User: How can a small protein grip a site that mixes exposed aromatic rings with charged loops? The target is an ImmA/IrrE family metallo-endopeptidase from unclassified Euryarchaeota, possibly just one domain of it, and the binder has 82 residues.

Target: MGRAMGWSIRTVDPGSYTVADVFEGLERSHTLATVYPDEGERLAVIRGTKLVVSTEDMYGFVDDKEGSIYIGHNHLANGDRNTVYLDILHELVHIKQLKEGRNLYDTRYPYVDRPTEIEAYALVVEEARRLGMTEDKIAEYLFVEWASPEDHLRLCRRLGVNPEGRRRPAPPR

Starting binder: MPTIYYLTEDGLKRIEVPDDEAEEVLEEFKEDPDVKVYAMLLDDDEDEDKKRVLVTFLNRNGNPVIQIMTLKDFLHFASKLQ

Structure prediction before any mutation:
Amino acid sequence: MGRAMGWSIRTVDPGSYTVADVFEGLERSHTLATVYPDEGERLAVIRGTKLVVSTEDMYGFVDDKEGSIYIGHNHLANGDRNTVYLDILHELVHIKQLKEGRNLYDTRYPYVDRPTEIEAYALVVEEARRLGMTEDKIAEYLFVEWASPEDHLRLCRRLGVNPEGRRRPAPPR
Amino acid sequence: MPTIYYLTEDGLKRIEVPDDEAEEVLEEFKEDPDVKVYAMLLDDDEDEDKKRVLVTFLNRNGNPVIQIMTLKDFLHFASKLQ
């Protein structure tokens, strides 16, 4: 599955690694090519970013103090392949944002309104379309349990994602 | 002293526990059916726009998962679960 998409997972075992130790082929993604246009810099980030495969169940996040990525071993091993791919790319966009001095946990903004999240999601939504994901699948990917249904819809609209069954145009005035 | 937030039917509570007891307290909350969500403060920094928490909650499948959030996002999430 991952090999057909030009990327693969080298290991799912819990441990402390670099991104390159765990994933193969991420440098060929349009997402990373956009945020790291120079291939040498792109490869250096993949080889130099710490990635912890945790024994705990989790999605993925960046520890902005360490500059490291965490991912749950069960999600890595058994998660939806497209979701895992989009997740690691999303976190690598956050690594670029950290290098630029951005605050990934800026409390001035709710999660779905935070500029760093909007920018990272915009890139991986484009990636999702290149993977052939339907609008419903992309909207599902954008859903997080800690955001309200209203927040989720606002994020989808901001990113141009139109979940099916939500086509209710206002009457003309 | 680690700070831990937890949500029960009586509302959101905050406690401070000794460093060497924090893991056991979190494990007790994980096993407690009355605790709906709980979080450990990751920062002692008094700057409110930098406070983060490590949250444990039940996902859509009923399985516990861990996530980092701003404290403000967590408080909003917890209020939604009440």

Model: It has to cover the rings while leaving nearby charges paired or in water. Here the binder's fourth and fifth strands and second helix meet the target's Phe61, Tyr105 and Trp146, among acidic residues such as Glu56, Asp63 and Glu145. All structures and binding effects here are computed, so they are plausible estimates and not measurements.

User: What does p.Pro64Ile in the binder do to affinity?

Model: It reduces predicted affinity. Both side chains, on the fifth strand, only graze the target's Asp57, and binder Leu54 even gains contact with target Phe61. The contacts do not explain the decline. Pro64 stays.

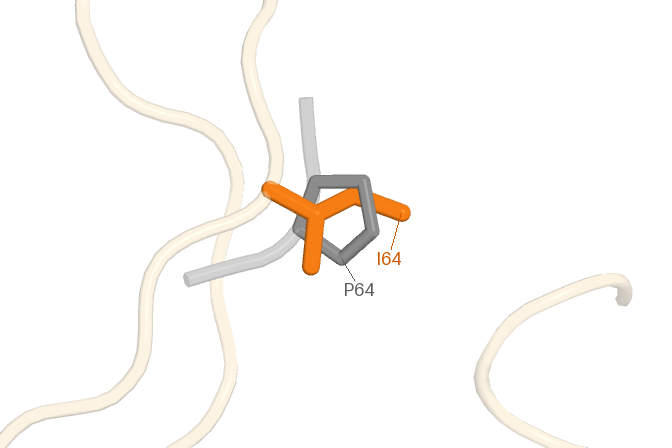
The p.Pro64Ile site has no target residue near enough to draw; close-ups show old side chains in gray, new ones in orange and target residues in blue. Only one of the repeated predictions is pictured each time, with dashes for its possible hydrogen bonds; only those that persist from model to model count as bonds in the text.

User: How does p.Asn59Val/p.Lys80Trp alter the interaction?

Model: The predicted interaction is greatly diminished, with no reliable placement of the binder. Asn59 on the fourth strand originally brushes the target's Tyr59 and Glu145, and Lys80 on the second helix brushes its Ser148. These peripheral positions may prefer polar side chains, but neither replacement can be blamed alone. Both are dropped.

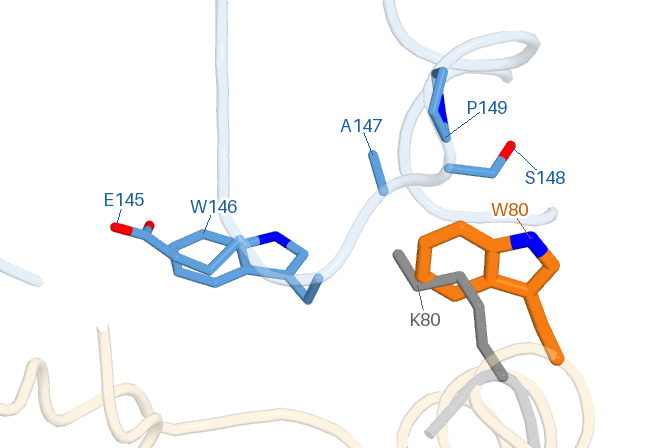
The p.Lys80Trp replacement with target residues Glu145 to Pro149.

User: Identify the impact of p.Met69Leu on binding strength.

Model: Computed binding strength falls sharply. Either side chain, on the fifth strand, rests against the target's Trp146, so no lost contact accounts for it. Perhaps flexible methionine fits the ring better than branched leucine. Met69 stays.

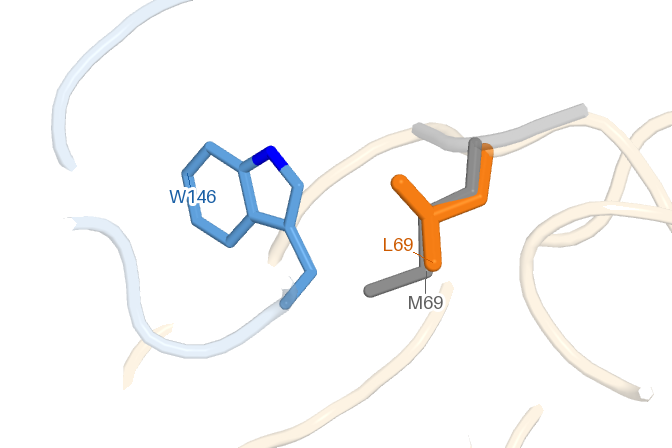
The p.Met69Leu replacement with target Trp146.

User: Tighter or looser after p.Ile66Arg?

Model: Much looser, by prediction. Ile66, on the fifth strand, lies against the target's Glu56 and Met58, with a backbone hydrogen bond to Asp57. Arginine keeps that bond and forms a salt bridge with Glu56, but leaves Met58. Despite some new contacts elsewhere, binder Met69 also loses target Trp146. An exposed ion pair seems a poor trade for nonpolar packing, and Ile66 stays.

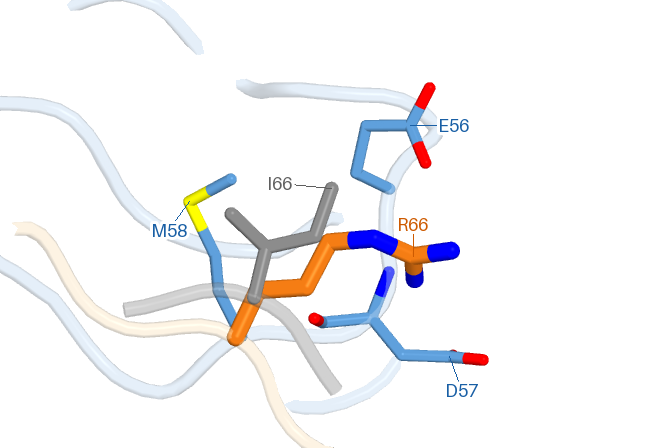
The p.Ile66Arg replacement with target Glu56, Asp57 and Met58.

User: Following p.Phe57Arg, how does the binder compare with the best design so far?

Model: It is predicted to bind far worse, and no dependable pose emerges. Phe57 on the fourth strand lies against the target's Glu145 and Trp146. Its ring probably supplies a nonpolar face that a charged side chain cannot, even beside an acid. Phe57 stays.

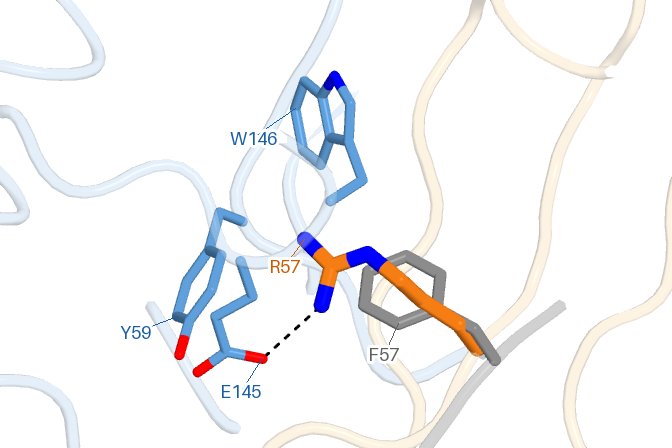
The p.Phe57Arg replacement with target Tyr59, Glu145 and Trp146.

User: What does p.Asp73Glu do to affinity?

Model: It lowers expected affinity. Asp73 on the second helix forms a salt bridge with the target's Arg114, touches Tyr111 and hydrogen-bonds to that tyrosine's backbone. Glutamate keeps only the salt bridge, and binder Glu27 comes close to the like-charged target Glu56. The longer acid apparently fits less well, so Asp73 stays.

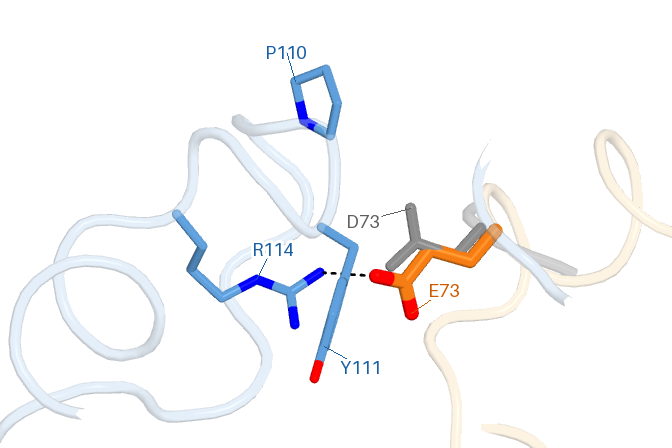
The p.Asp73Glu replacement with target Pro110, Tyr111 and Arg114.

User: State how p.Asp49Thr alters the interaction.

Model: It leaves the modelled interaction essentially unaltered. Asp49, in a loop, skims the target's Tyr105 and Thr107. Threonine makes a backbone hydrogen bond to Thr107 without evident benefit, and is not carried forward.

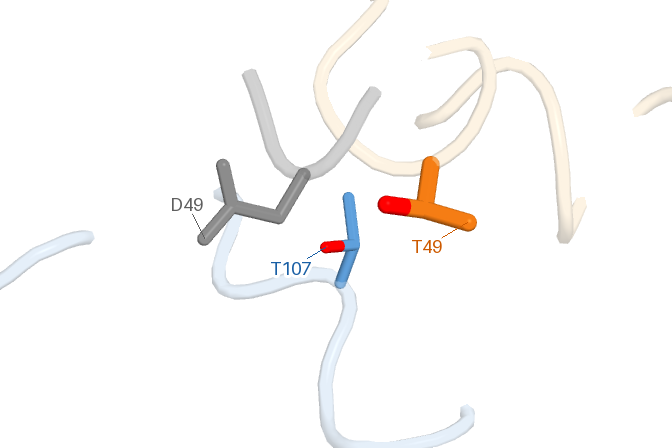
The p.Asp49Thr replacement with target Thr107, the old binder overlaid on the new pose.

User: What is the impact of p.Val65Met on binding strength?

Model: Predicted binding strength increases. Val65 on the fifth strand contacts only the target's Asp57, whereas methionine also reaches Met58 and Tyr59. Covering more of that loop plausibly outweighs the packing lost between binder Arg52 and target Lys65. This variant becomes the best design so far.

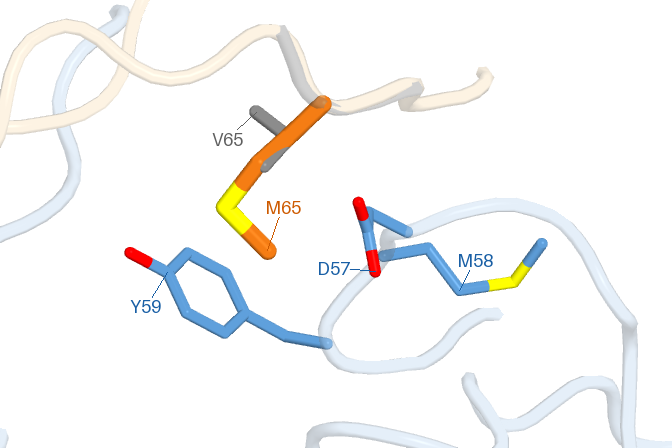
The p.Val65Met replacement with target Asp57, Met58 and Tyr59.

User: Is binding tighter or looser with p.His76Ser?

Model: Neither, really, in the prediction. His76 on the second helix hardly reaches the target's Asp151, and serine has no consistent contact, so there seems to be little to lose. His76 stays.

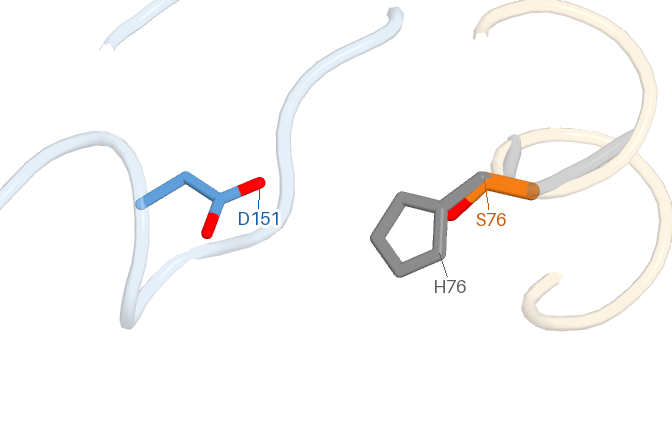
The p.His76Ser replacement with target Asp151.

User: How does p.Ile66His/p.Thr70Tyr compare with the best design so far?

Model: It is expected to bind far worse, and cannot be placed with confidence. The variant replaces both the isoleucine against the target's Glu56 and Met58 and the fifth-strand threonine against its Tyr105 and Thr107. Rings may crowd either spot, but their effects cannot be separated. Neither is kept.

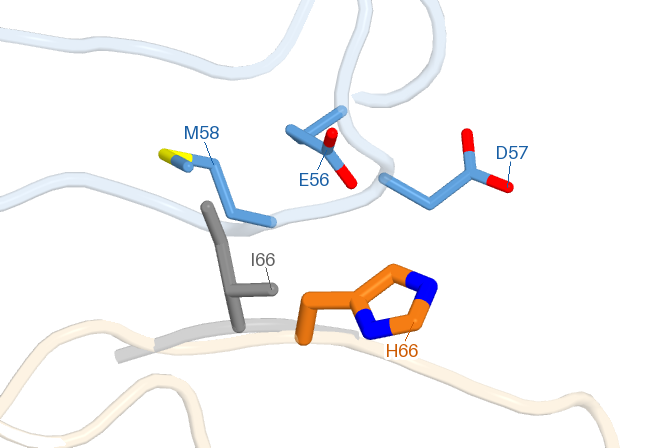
The p.Ile66His replacement with target Glu56, Asp57 and Met58.

User: What happens to affinity with p.Asp73Phe?

Model: Predicted affinity drops steeply. Phenylalanine settles against the target's Tyr111 and Trp146, but gives up aspartate's hydrogen bond and its salt bridge to Arg114. Other contacts shift too, with binder Met65 leaving target Asp57. Together with the glutamate variant, this suggests that both charge and compactness matter here. Asp73 stays.

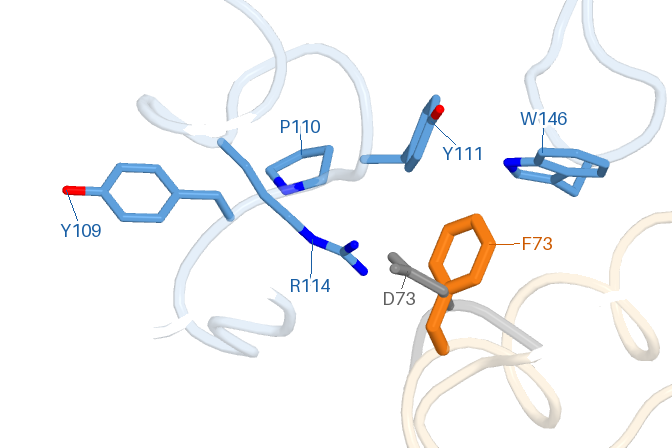
The p.Asp73Phe replacement with target Tyr109, Pro110, Tyr111, Arg114 and Trp146.

User: How does p.Phe77Ile change the interaction?

Model: The computed interaction is strongly diminished. In the best design so far, Phe77 on the second helix touches the target's Glu145 and Trp146. Isoleucine reaches only Trp146, and neighbouring contacts rearrange. A broad, flat ring seems to cover this loop better, so Phe77 stays.

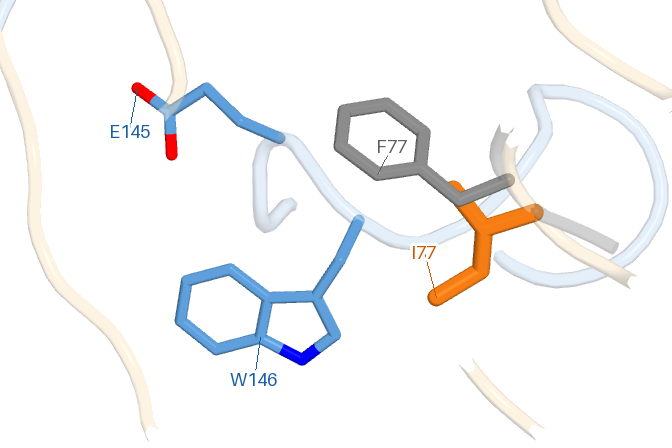
The p.Phe77Ile replacement with target Glu145 and Trp146.

User: Identify the effect of p.Thr70Pro/p.Lys80Arg on binding strength.

Model: Modelled binding strength increases. Proline keeps threonine's contacts with the target's Tyr105 and Thr107, while arginine rests on Ser148, which lysine only brushes. Binder Arg52 trades target Tyr105 for Lys65 and a salt bridge with Asp63. Binder Asp73 loses its hydrogen bond to target Tyr111, so that bond appears dispensable. Neither replacement can take sole credit, and both join Met65 in the best design so far.

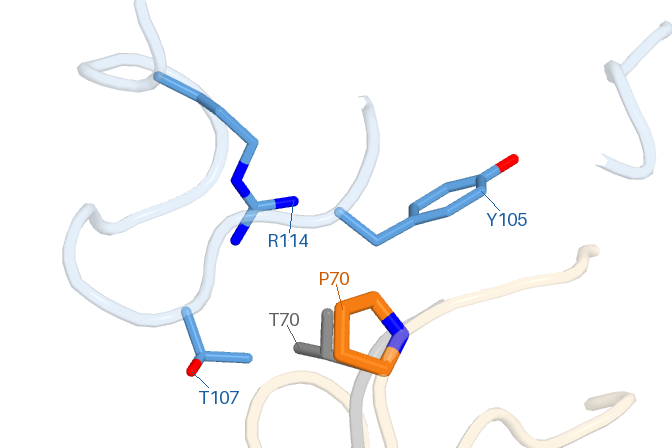
The p.Thr70Pro replacement with target Tyr105, Thr107 and Arg114.

User: Tighter or looser after p.Phe57Asn/p.Leu58Arg?

Model: Much looser, as predicted. Asparagine loses the ring's contact with the target's Trp146 and only skims Glu145. Next along the strand, Leu58 grazes Glu145, while arginine finds no lasting partner. Losing the ring is a likely cause, given the earlier Phe57 variant, although the second replacement may contribute. Both are dropped.

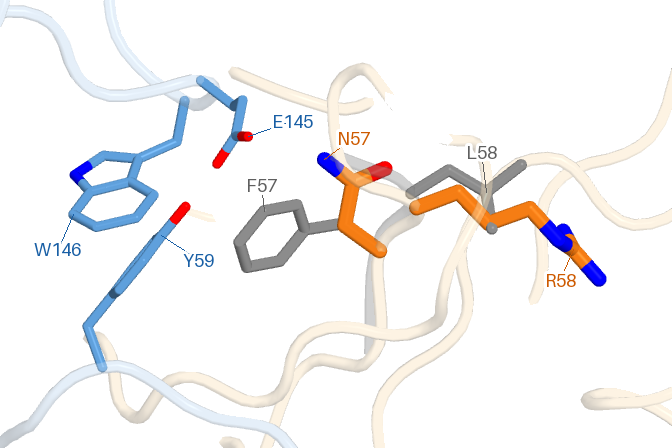
The p.Phe57Asn/p.Leu58Arg replacements with target Tyr59, Glu145 and Trp146.

User: Following p.Ile66Val/p.Ile68Leu, how does the binder compare with the best design so far?

Model: It is predicted to bind better. Valine preserves the packing on the target's Glu56 and Met58 and the backbone bond to Asp57. On the same strand, Ile68 touches only target Phe61 in the preceding design, whereas leucine also reaches Asp63 and Tyr105. That wider contact may explain the gain, though the replacements are not tested separately. Both are kept.

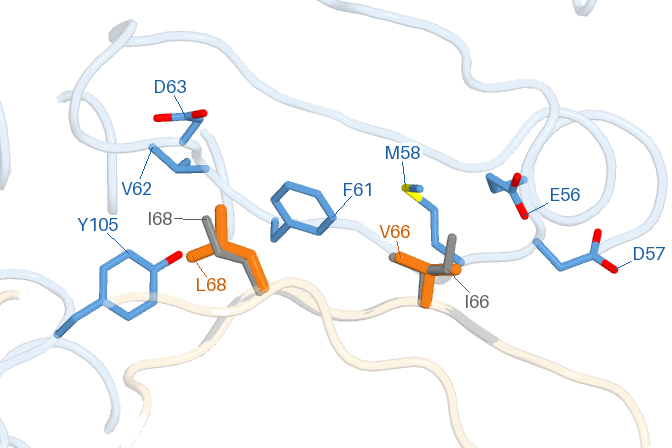
The p.Ile66Val/p.Ile68Leu replacements with target Glu56, Asp57, Met58, Phe61, Val62, Asp63 and Tyr105.

User: Which design is best overall?

Model: The one carrying p.Val65Met/p.Ile66Val/p.Ile68Leu/p.Thr70Pro/p.Lys80Arg. It is predicted to bind far better than the starting binder, with a confidently modelled interface.

Final binder: MPTIYYLTEDGLKRIEVPDDEAEEVLEEFKEDPDVKVYAMLLDDDEDEDKKRVLVTFLNRNGNPMVQLMPLKDFLHFASRLQ

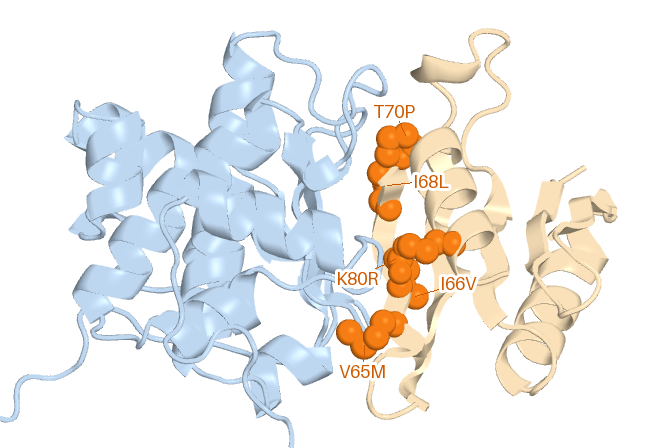
The whole final complex, with the target pale blue, the binder pale orange and side chains that differ from the start as orange spheres.

User: What does this target want from a binder?

Model: The predictions favor well-fitted nonpolar cover for the target's Trp146: aromatic rings at binder positions 57 and 77, and methionine at 69. Along the fifth strand, they favor a long, flexible side chain at 65, a compact aliphatic one at 66 with its backbone bonded to target Asp57, and leucine at 68 against target Phe61 and Tyr105. Proline at 70 and arginine at 80 are supported as a pair, as are Val66 and Leu68.

Around that core, the final model pairs binder Asp73 with target Arg114 and binder Arg52 with target Asp63 and Asp64, while binder Arg80 hydrogen-bonds to the backbone of target Glu145 and Ala147. Positions 49 and 76 appear more forgiving.

The predictions argue against putting arginine in place of the packing residues at 57 or 66, enlarging Asp73, or replacing Pro64 with isoleucine. They also disfavor branched aliphatic side chains at 69 and 77, where nonpolar character alone does not seem enough to fit Trp146.